Researcher: The target is a DUF7344 domain-containing protein from Halogeometricum, possibly just one domain of it: MSRESEVQWDTILGTLAHEQRRRVYRRVVETDGPTSLDELARYLASGRDADAAELARTRTRLHHVHLPKLADADLVSWDGGDRISQGSFSDHISPDVASPPSTVRAGSLGGADD

The starting design is an 87-residue minibinder: SIKDLVIDFLKEFIEQYKNNKFSFKKFISELKELINENGFKKPDIDQFIDFALKEIDKEVEDEDDEDLEELKEHFRYFLWIFLKLLQ

Computed backbone of the complex, before any changes:
């Protein structure tokens, strides 16, 4: 157990060290029920004037880089199709792990500056 | 000195990261031990992190900017996790 847990946590933290994977993970956890690749791509592009090319690039990175890494870490459940939902380890991870301060909006540590 | 301790600590874990042998639990355990053995307080820990990020720039100055940014992002996240969530 301790060896497997150590390897899994290293994978989880390495996966969540990338800011966009933290945003994807948070969105999946916030959503009751499955979400889709298109919804996640639009979510990552929201708050910017992303044109169709940027949205397509975001979708491509989600499909080929971010979702495979998140799924390998059991942070999301995804088989390569259009349905993405919470993974088996999401209940073992404090929301704060996905929400570091200052370079992203902090909301889970009880920070006063939100 | 804090500078020598930072340099030795970073060299060890940067090498482990480059060789795909990085362990977050080992990183945290050894950082805790370093802090406890030297009686570091919060200002010293903040100085440790600031100096560590600057030394990462020196260690990989001729690398691809994308690789440098990724390395810095990962260690910044690991240090933040240490300071705020696992202490």
């Amino acid at each position: 157990m301790s060896r497997e847990s150590e390897v899994q946590w290293d994978t989880i933290l390495g996966t969540l060290a990338h800011e966009q994977r933290r945003r994807v993970y948070r969105r999946v956890v916030e959503t009751d029920g499955p979400t889709s690749l298109d919804e996640l791509a639009r979510y990552l592009a929201s708050g910017r004037d992303a044109d169709a090319a940027e949205l397509a690039r975001t979708r491509t990175r989600l499909h080929h880089v971010h979702l495979p890494k998140l799924a390998d870490a059991d942070l999301v459940s995804w088989d390569g199709g259009d349905r993405i939902s919470q993974g088996s380890f999401s209940d073992h991870i404090s929301p704060d792990v996905a929400s570091p301060p200052s370079t992203v909006r902090a909301g889970s540590l009880g920070g006063a500056d939100d | 000195s804090i500078k020598d301790l930072v340099i030795d600590f970073l060299k060890e874990f940067i090498e482990q990261y480059k060789n795909n042998k990085f362990s977050f639990k080992k990183f945290i355990s050894e950082l805790k031990e370093l802090i406890n053995e030297n009686g570091f307080k919060k200002p010293d820990i903040d100085q440790f992190i600031d100096f560590a990020l600057k030394e990462i720039d020196k260690e990989v100055e001729d690398e691809d900017d994308e690789d440098l940014e990724e390395l810095k992002e990962h260690f910044r996240y690991f240090l933040w996790i240490f300071l705020k969530l696992l202490q």

What does the site look like?

Modeller: The target's helices contribute E6, W9, D10, L13, G14, L16, A17, E19, R22, D96 and V97. Its loops add H18, S99, P100, P101, V104, R105, A106, G107 and L109. The starting binder has no reliable placement on it. Every structure and binding effect here is computed rather than measured.

Researcher: The first mutant pairs K25N in binder helix 2 with H74W in helix 4. How does it fare?

Modeller: Predicted affinity is lower. Neither the shorter, neutral asparagine nor the bulky tryptophan brings a dependable pose, so contacts cannot tell us why.

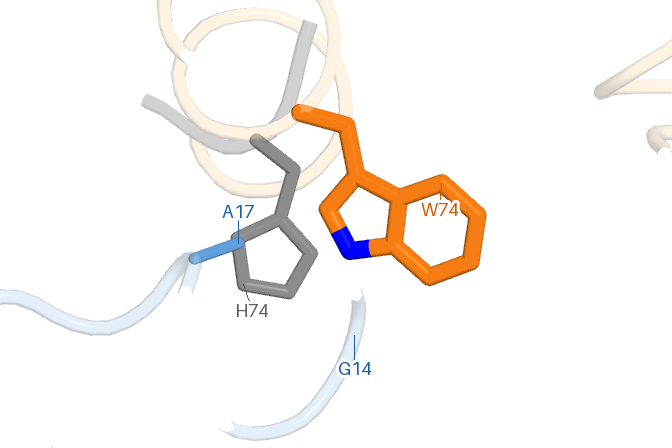
H74W is shown near target G14 and A17, with the old side chain gray, the new one orange and target residues blue. Throughout, dashed lines are the polar contacts of just the one model drawn; the description keeps to bonds found in a majority of the models.

Researcher: What about I81P and L85K, both in helix 4?

Modeller: They are expected to reduce affinity, and the placement stays uncertain. Proline tends to break helices and lysine puts a charge in place of a hydrophobic group, so either could be responsible.

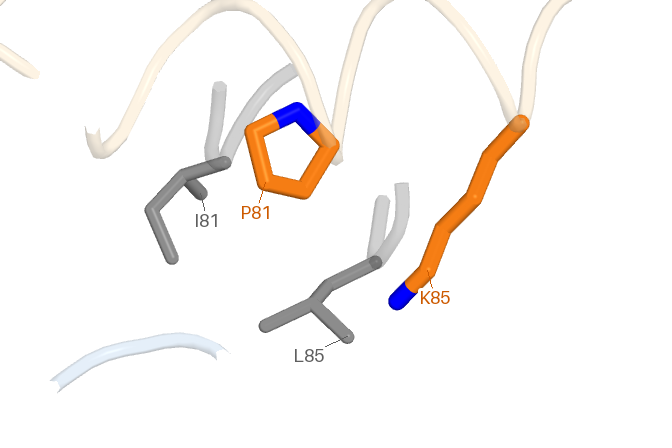
L85K and I81P are shown with no target residue close enough to draw.

Researcher: And F22R in a binder loop, with E73M in helix 4?

Modeller: That pair also has lower predicted affinity than the start. One position gains a charge and the other loses one, but there is no trustworthy interface to interpret.

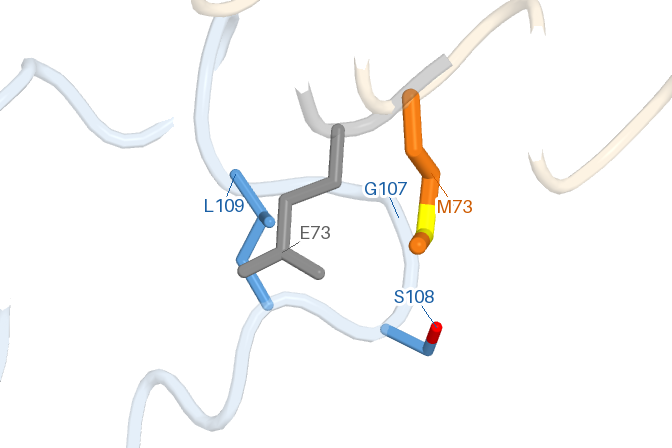
E73M is shown with target G107, S108 and L109.

Researcher: Suppose that loop takes F22Y and S23K.

Modeller: Adding the hydroxyl and the positive charge is expected to reduce affinity. The binder remains unsettled, leaving the cause open.

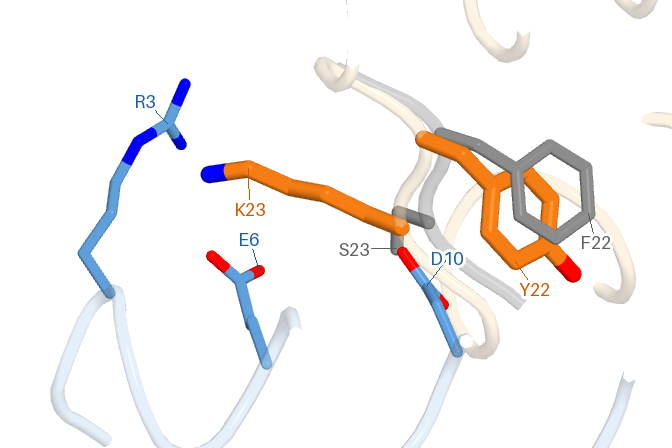
S23K and F22Y are shown with target R3, E6 and D10.

Researcher: What does K25V do alone?

Modeller: It is expected to enhance affinity, and this mutant becomes the current lead. A credible pose emerges, with V25 resting against target E6. A compact nonpolar group may fit there more readily than a long, flexible lysine.

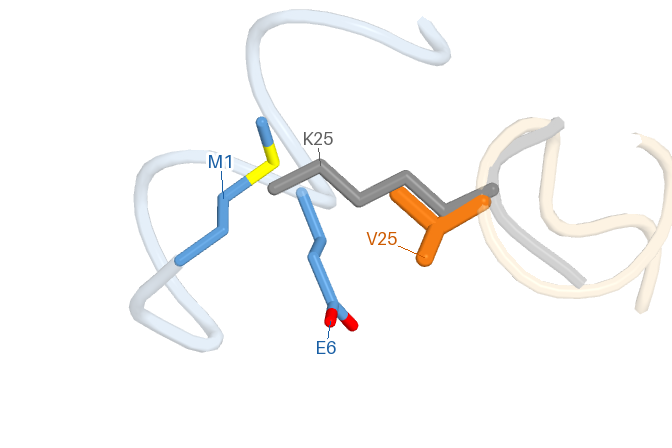
K25V is shown with target M1 and E6.

Researcher: On that background, what follows from E73Q and W80Y in helix 4?

Modeller: Predicted affinity is higher, so both are carried forward. Binder E73 only grazed target A17, whereas Q73 hydrogen-bonds to the backbone of E19. W80 lay against target P100 and P101. Y80 keeps those, reaches D96 and V104, and hydrogen-bonds to the D96 backbone. Tyrosine plausibly suits this spot by offering a ring for the prolines and a hydroxyl for the backbone.

The pose also shifts, bringing binder D46 and I49 against target A106 and letting D50 bond to its backbone. Neither swap can take sole credit.

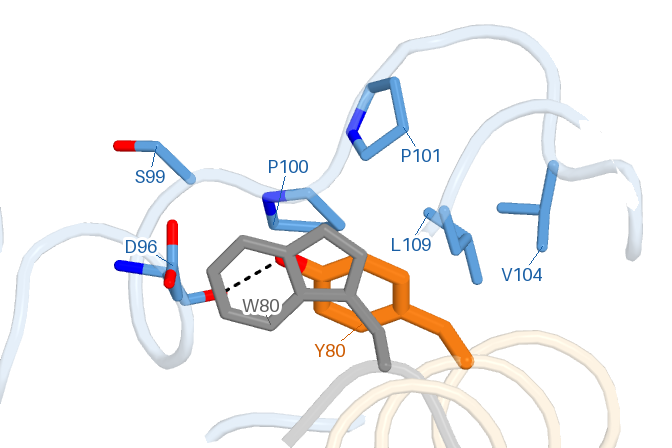
W80Y is shown with target D96, S99, P100, P101, V104 and L109.

Researcher: Take S23E in the loop, D50E in helix 3, and Y80D and L83F in helix 4.

Modeller: Predicted affinity is far lower, and the binder no longer docks convincingly. Previously S23 brushed target D10, D50 bonded to A106 and L83 touched L109. Y80D removes the ring from the prolines, while it and S23E put negative charges near target aspartates. These are plausible costs, but they can't be separated.

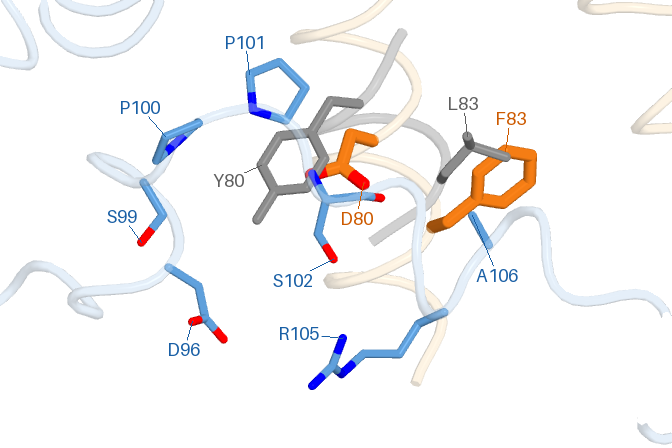
Y80D and L83F are shown with target residues including D96, P100, P101 and A106.

Researcher: How about V6A in helix 1?

Modeller: Predicted affinity is essentially unchanged, and V6 stays. Neither side chain makes lasting contact with the target. A salt bridge between binder K84 and target D96 disappears at no evident cost.

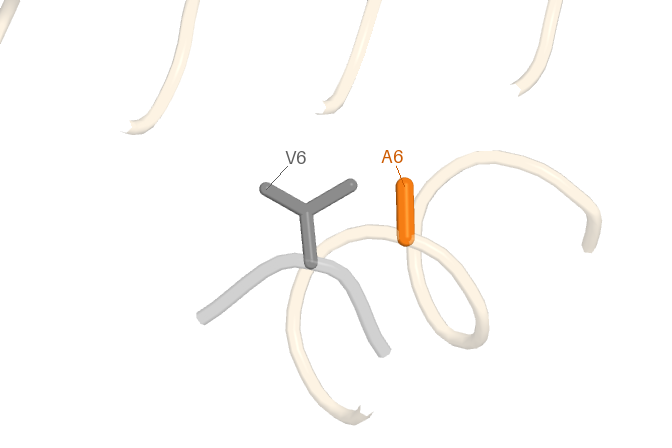
V6A is shown with no target residue close enough to draw.

Researcher: And K84L in helix 4?

Modeller: The current lead stands, as predicted affinity is about the same. Lysine touched target D96 and L109 and formed that salt bridge, while leucine lies against D96 and V97. Elsewhere, binder Q73 gains contact with target H18 and E19, and F78 with A17, but V25 stops packing against D10. The gains and losses may simply cancel.

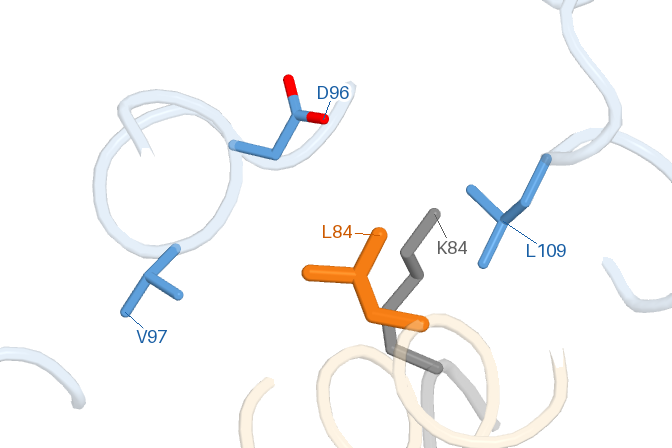
K84L is shown with target D96, V97 and L109.

Researcher: What if K84L comes with D46N, L53Q and I56L in helix 3?

Modeller: That combination is expected to enhance affinity greatly, and it becomes the current lead. Binder L53 leaned on target V104 and R105, whereas Q53 hydrogen-bonds to the V104 backbone, a natural job for an amide beside a loop. N46 touches A106 as the aspartate did, and position 56 has no steady contact either way. L84 trades the salt bridge for packing across D96, V97 and L109.

Binder F24 also picks up target A17, although I49 and D50 lose their contacts with A106. Since K84L alone was neutral, the gain seems to need something from helix 3, but no single swap is isolated.

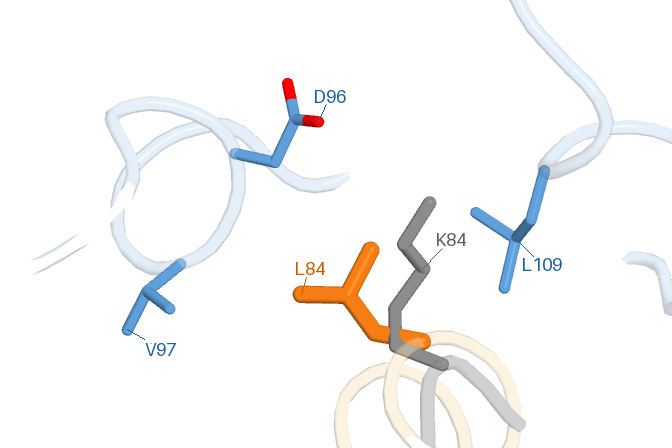
K84L, from the four-swap mutant, is shown with target D96, V97 and L109.

Researcher: Where do Y80L and I81Y take helix 4?

Modeller: To much lower predicted affinity, with no reliable pose. Binder Y80 bonded to the target D96 backbone and lay along S99, P100, P101, V104 and L109, while I81 sat against L13 and V97. Leucine cannot supply that side-chain bond, and tyrosine may be too large at 81.

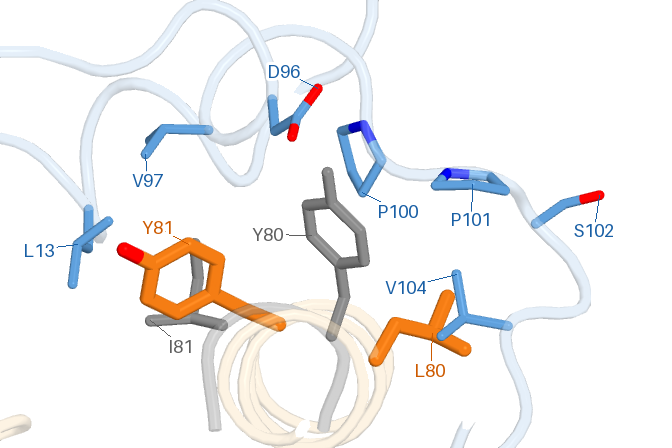
Y80L and I81Y are shown with target residues including L13, D96, V97, P100 and P101.

Researcher: What about E70D and R76E in the same helix?

Modeller: These swaps are expected to reduce affinity. Binder E70 rested on target H18, which the shorter aspartate hardly reaches, and reversing the charge at 76 ends a faint contact with V104. Binder D50 gains a salt bridge to target R105, and F78 meets L13. However, the S23 bond to D10, the Q53 bond to V104 and the F24 contact with A17 all go, which may matter more.

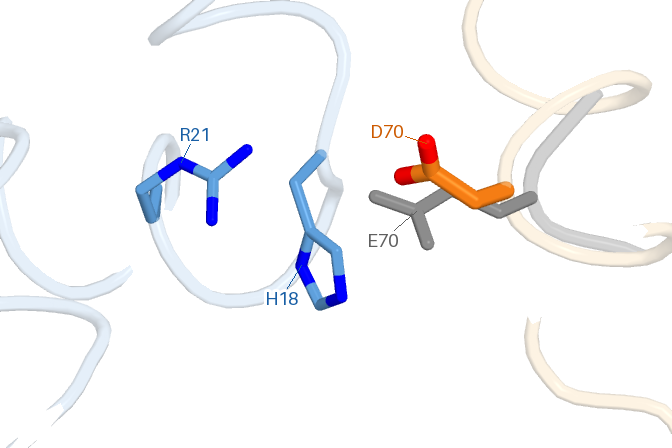
E70D is shown with target H18 and R21.

Researcher: Consider F24L in helix 2 with Y77T, Y80F and I81L in helix 4.

Modeller: Predicted affinity falls steeply, and the placement becomes uncertain. Binder F24 covered target L13, G14 and A17. Y77 lay against L13, L16, A17 and R22 and hydrogen-bonded to the V97 backbone. Removing both rings probably leaves that largely nonpolar patch poorly covered, though the lost hydroxyl at 80 and the reshaped side chain at 81 could contribute.

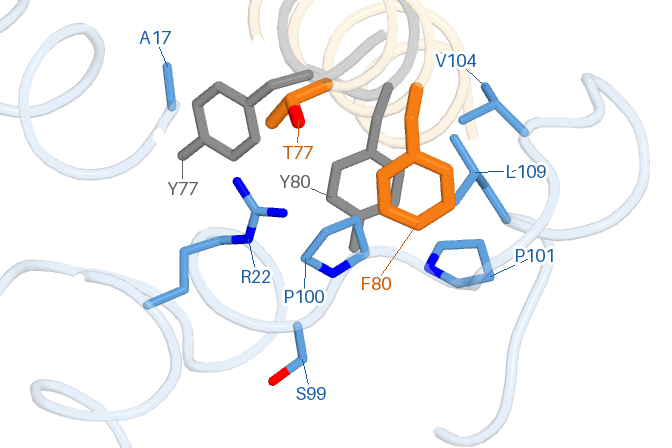
Y80F and Y77T are shown with target residues including A17, R22, P100 and P101.

Researcher: And F24T, Y77F and Y80F, with Q87R at the binder's end?

Modeller: Predicted affinity is lower, though the pose survives. Both phenylalanines retain most of the packing but lose the bonds to the target V97 and D96 backbones. T24 keeps its backbone bond to D10 and its contact with L13, yet gives up G14 and A17. R87 still touches L109 and adds a bond to its backbone, evidently without making up the difference. Y80F alone therefore seems unlikely to explain the previous mutant's lost pose.

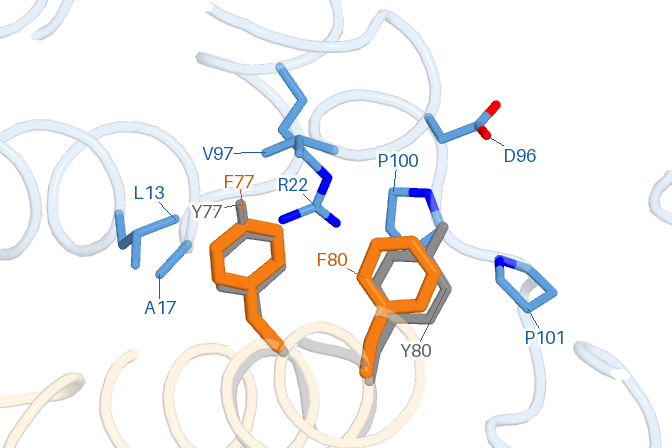
Y80F and Y77F are shown with target residues including L13, A17, D96, V97 and P100.

Researcher: How does helix 4 respond to R76N, Y77F, L79N and L84I?

Modeller: The set is expected to reduce affinity sharply. F77 packs well but again cannot bond to the target V97 backbone. I84 touches only D96, losing V97 and L109, perhaps because isoleucine branches nearer the backbone. The asparagines give up faint contacts with V104 and are less favorable in a helix. Binder F24 also leaves target A17, and Q53 loses its bond, so the damage may be cumulative.

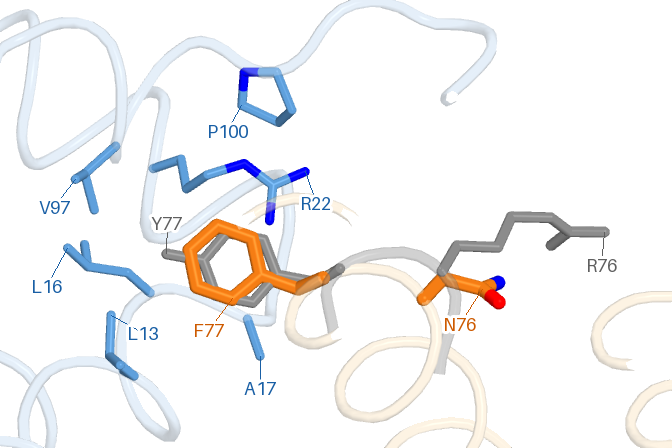
Y77F and R76N are shown with target residues including L13, L16, A17, R22 and V97.

Researcher: What happens with Y77D and L79K?

Modeller: Predicted affinity is far lower, and no dependable pose remains. Binder L79 only skimmed target V104, so Y77D is the likelier cause, though it isn't isolated. It replaces the ring against target L13, L16 and A17 with a short, charged group.

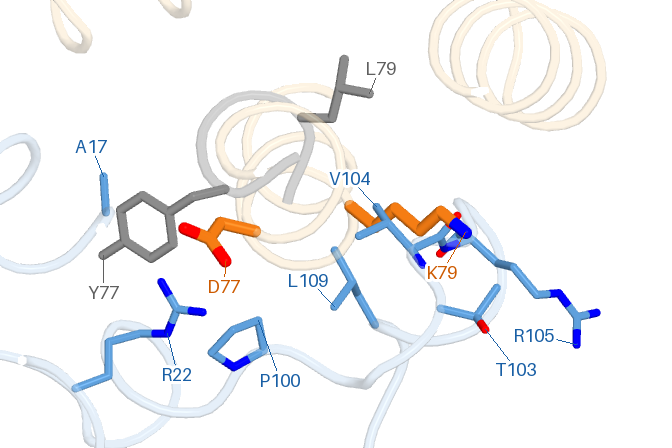
Y77D and L79K are shown with target residues including A17, R22, P100 and V104.

Researcher: And F24Y in helix 2?

Modeller: This swap is expected to enhance affinity, and it is kept. Y24 retains the backbone bond to target D10 and the packing against L13 and G14, but no longer touches A17. Binder E70 also loses target H18, and Y77 loses R22. The hydroxyl shows no new bond, so the contacts don't explain the gain.

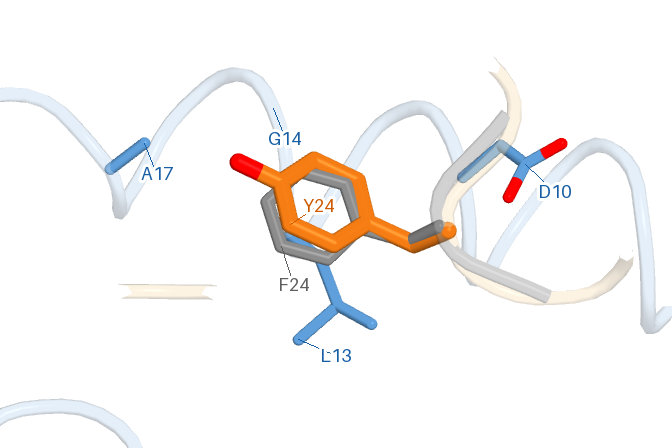
F24Y is shown with target D10, L13, G14 and A17.

Researcher: Which design is best overall?

Modeller: That last mutant, which has a confidently modelled interface and far higher predicted affinity than the start. It carries F24Y, K25V, D46N, L53Q, I56L, E73Q, W80Y and K84L: SIKDLVIDFLKEFIEQYKNNKFSYVKFISELKELINENGFKKPDINQFIDFAQKELDKEVEDEDDEDLEELKQHFRYFLYIFLLLLQ

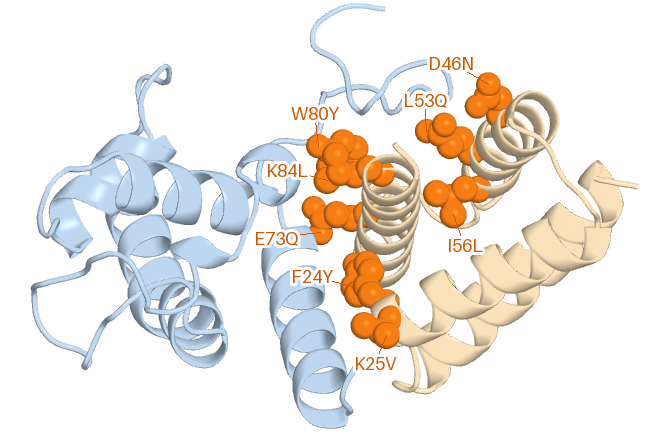
The final complex shows the target in pale blue, the binder in pale orange and the changed side chains as orange spheres.

Researcher: So what does this target want from a binder?

Modeller: The predictions favor a helix 4 with tyrosines at 77 and 80. Their rings cover target L13, L16 and A17 and the P100 and P101 pair, while their hydroxyls can reach the V97 and D96 backbones. Beside them, binder I81 and L84 provide aliphatic packing around target V97, although lysine at 84 did equally well in an earlier background.

At one edge, the predictions favor tyrosine at binder 24 and valine at 25, with S23 and both their backbones bonding to target D10. At the other, the best design offers the Q53 amide to the target V104 backbone, with N46, I49 and L83 against A106.

Avoid acidic or non-aromatic side chains at binder 77 and 80, removing their hydroxyls, or shrinking 24. Each came with lower predicted affinity, though always alongside other swaps, so those warnings are less certain than the single-swap preferences at 24 and 25.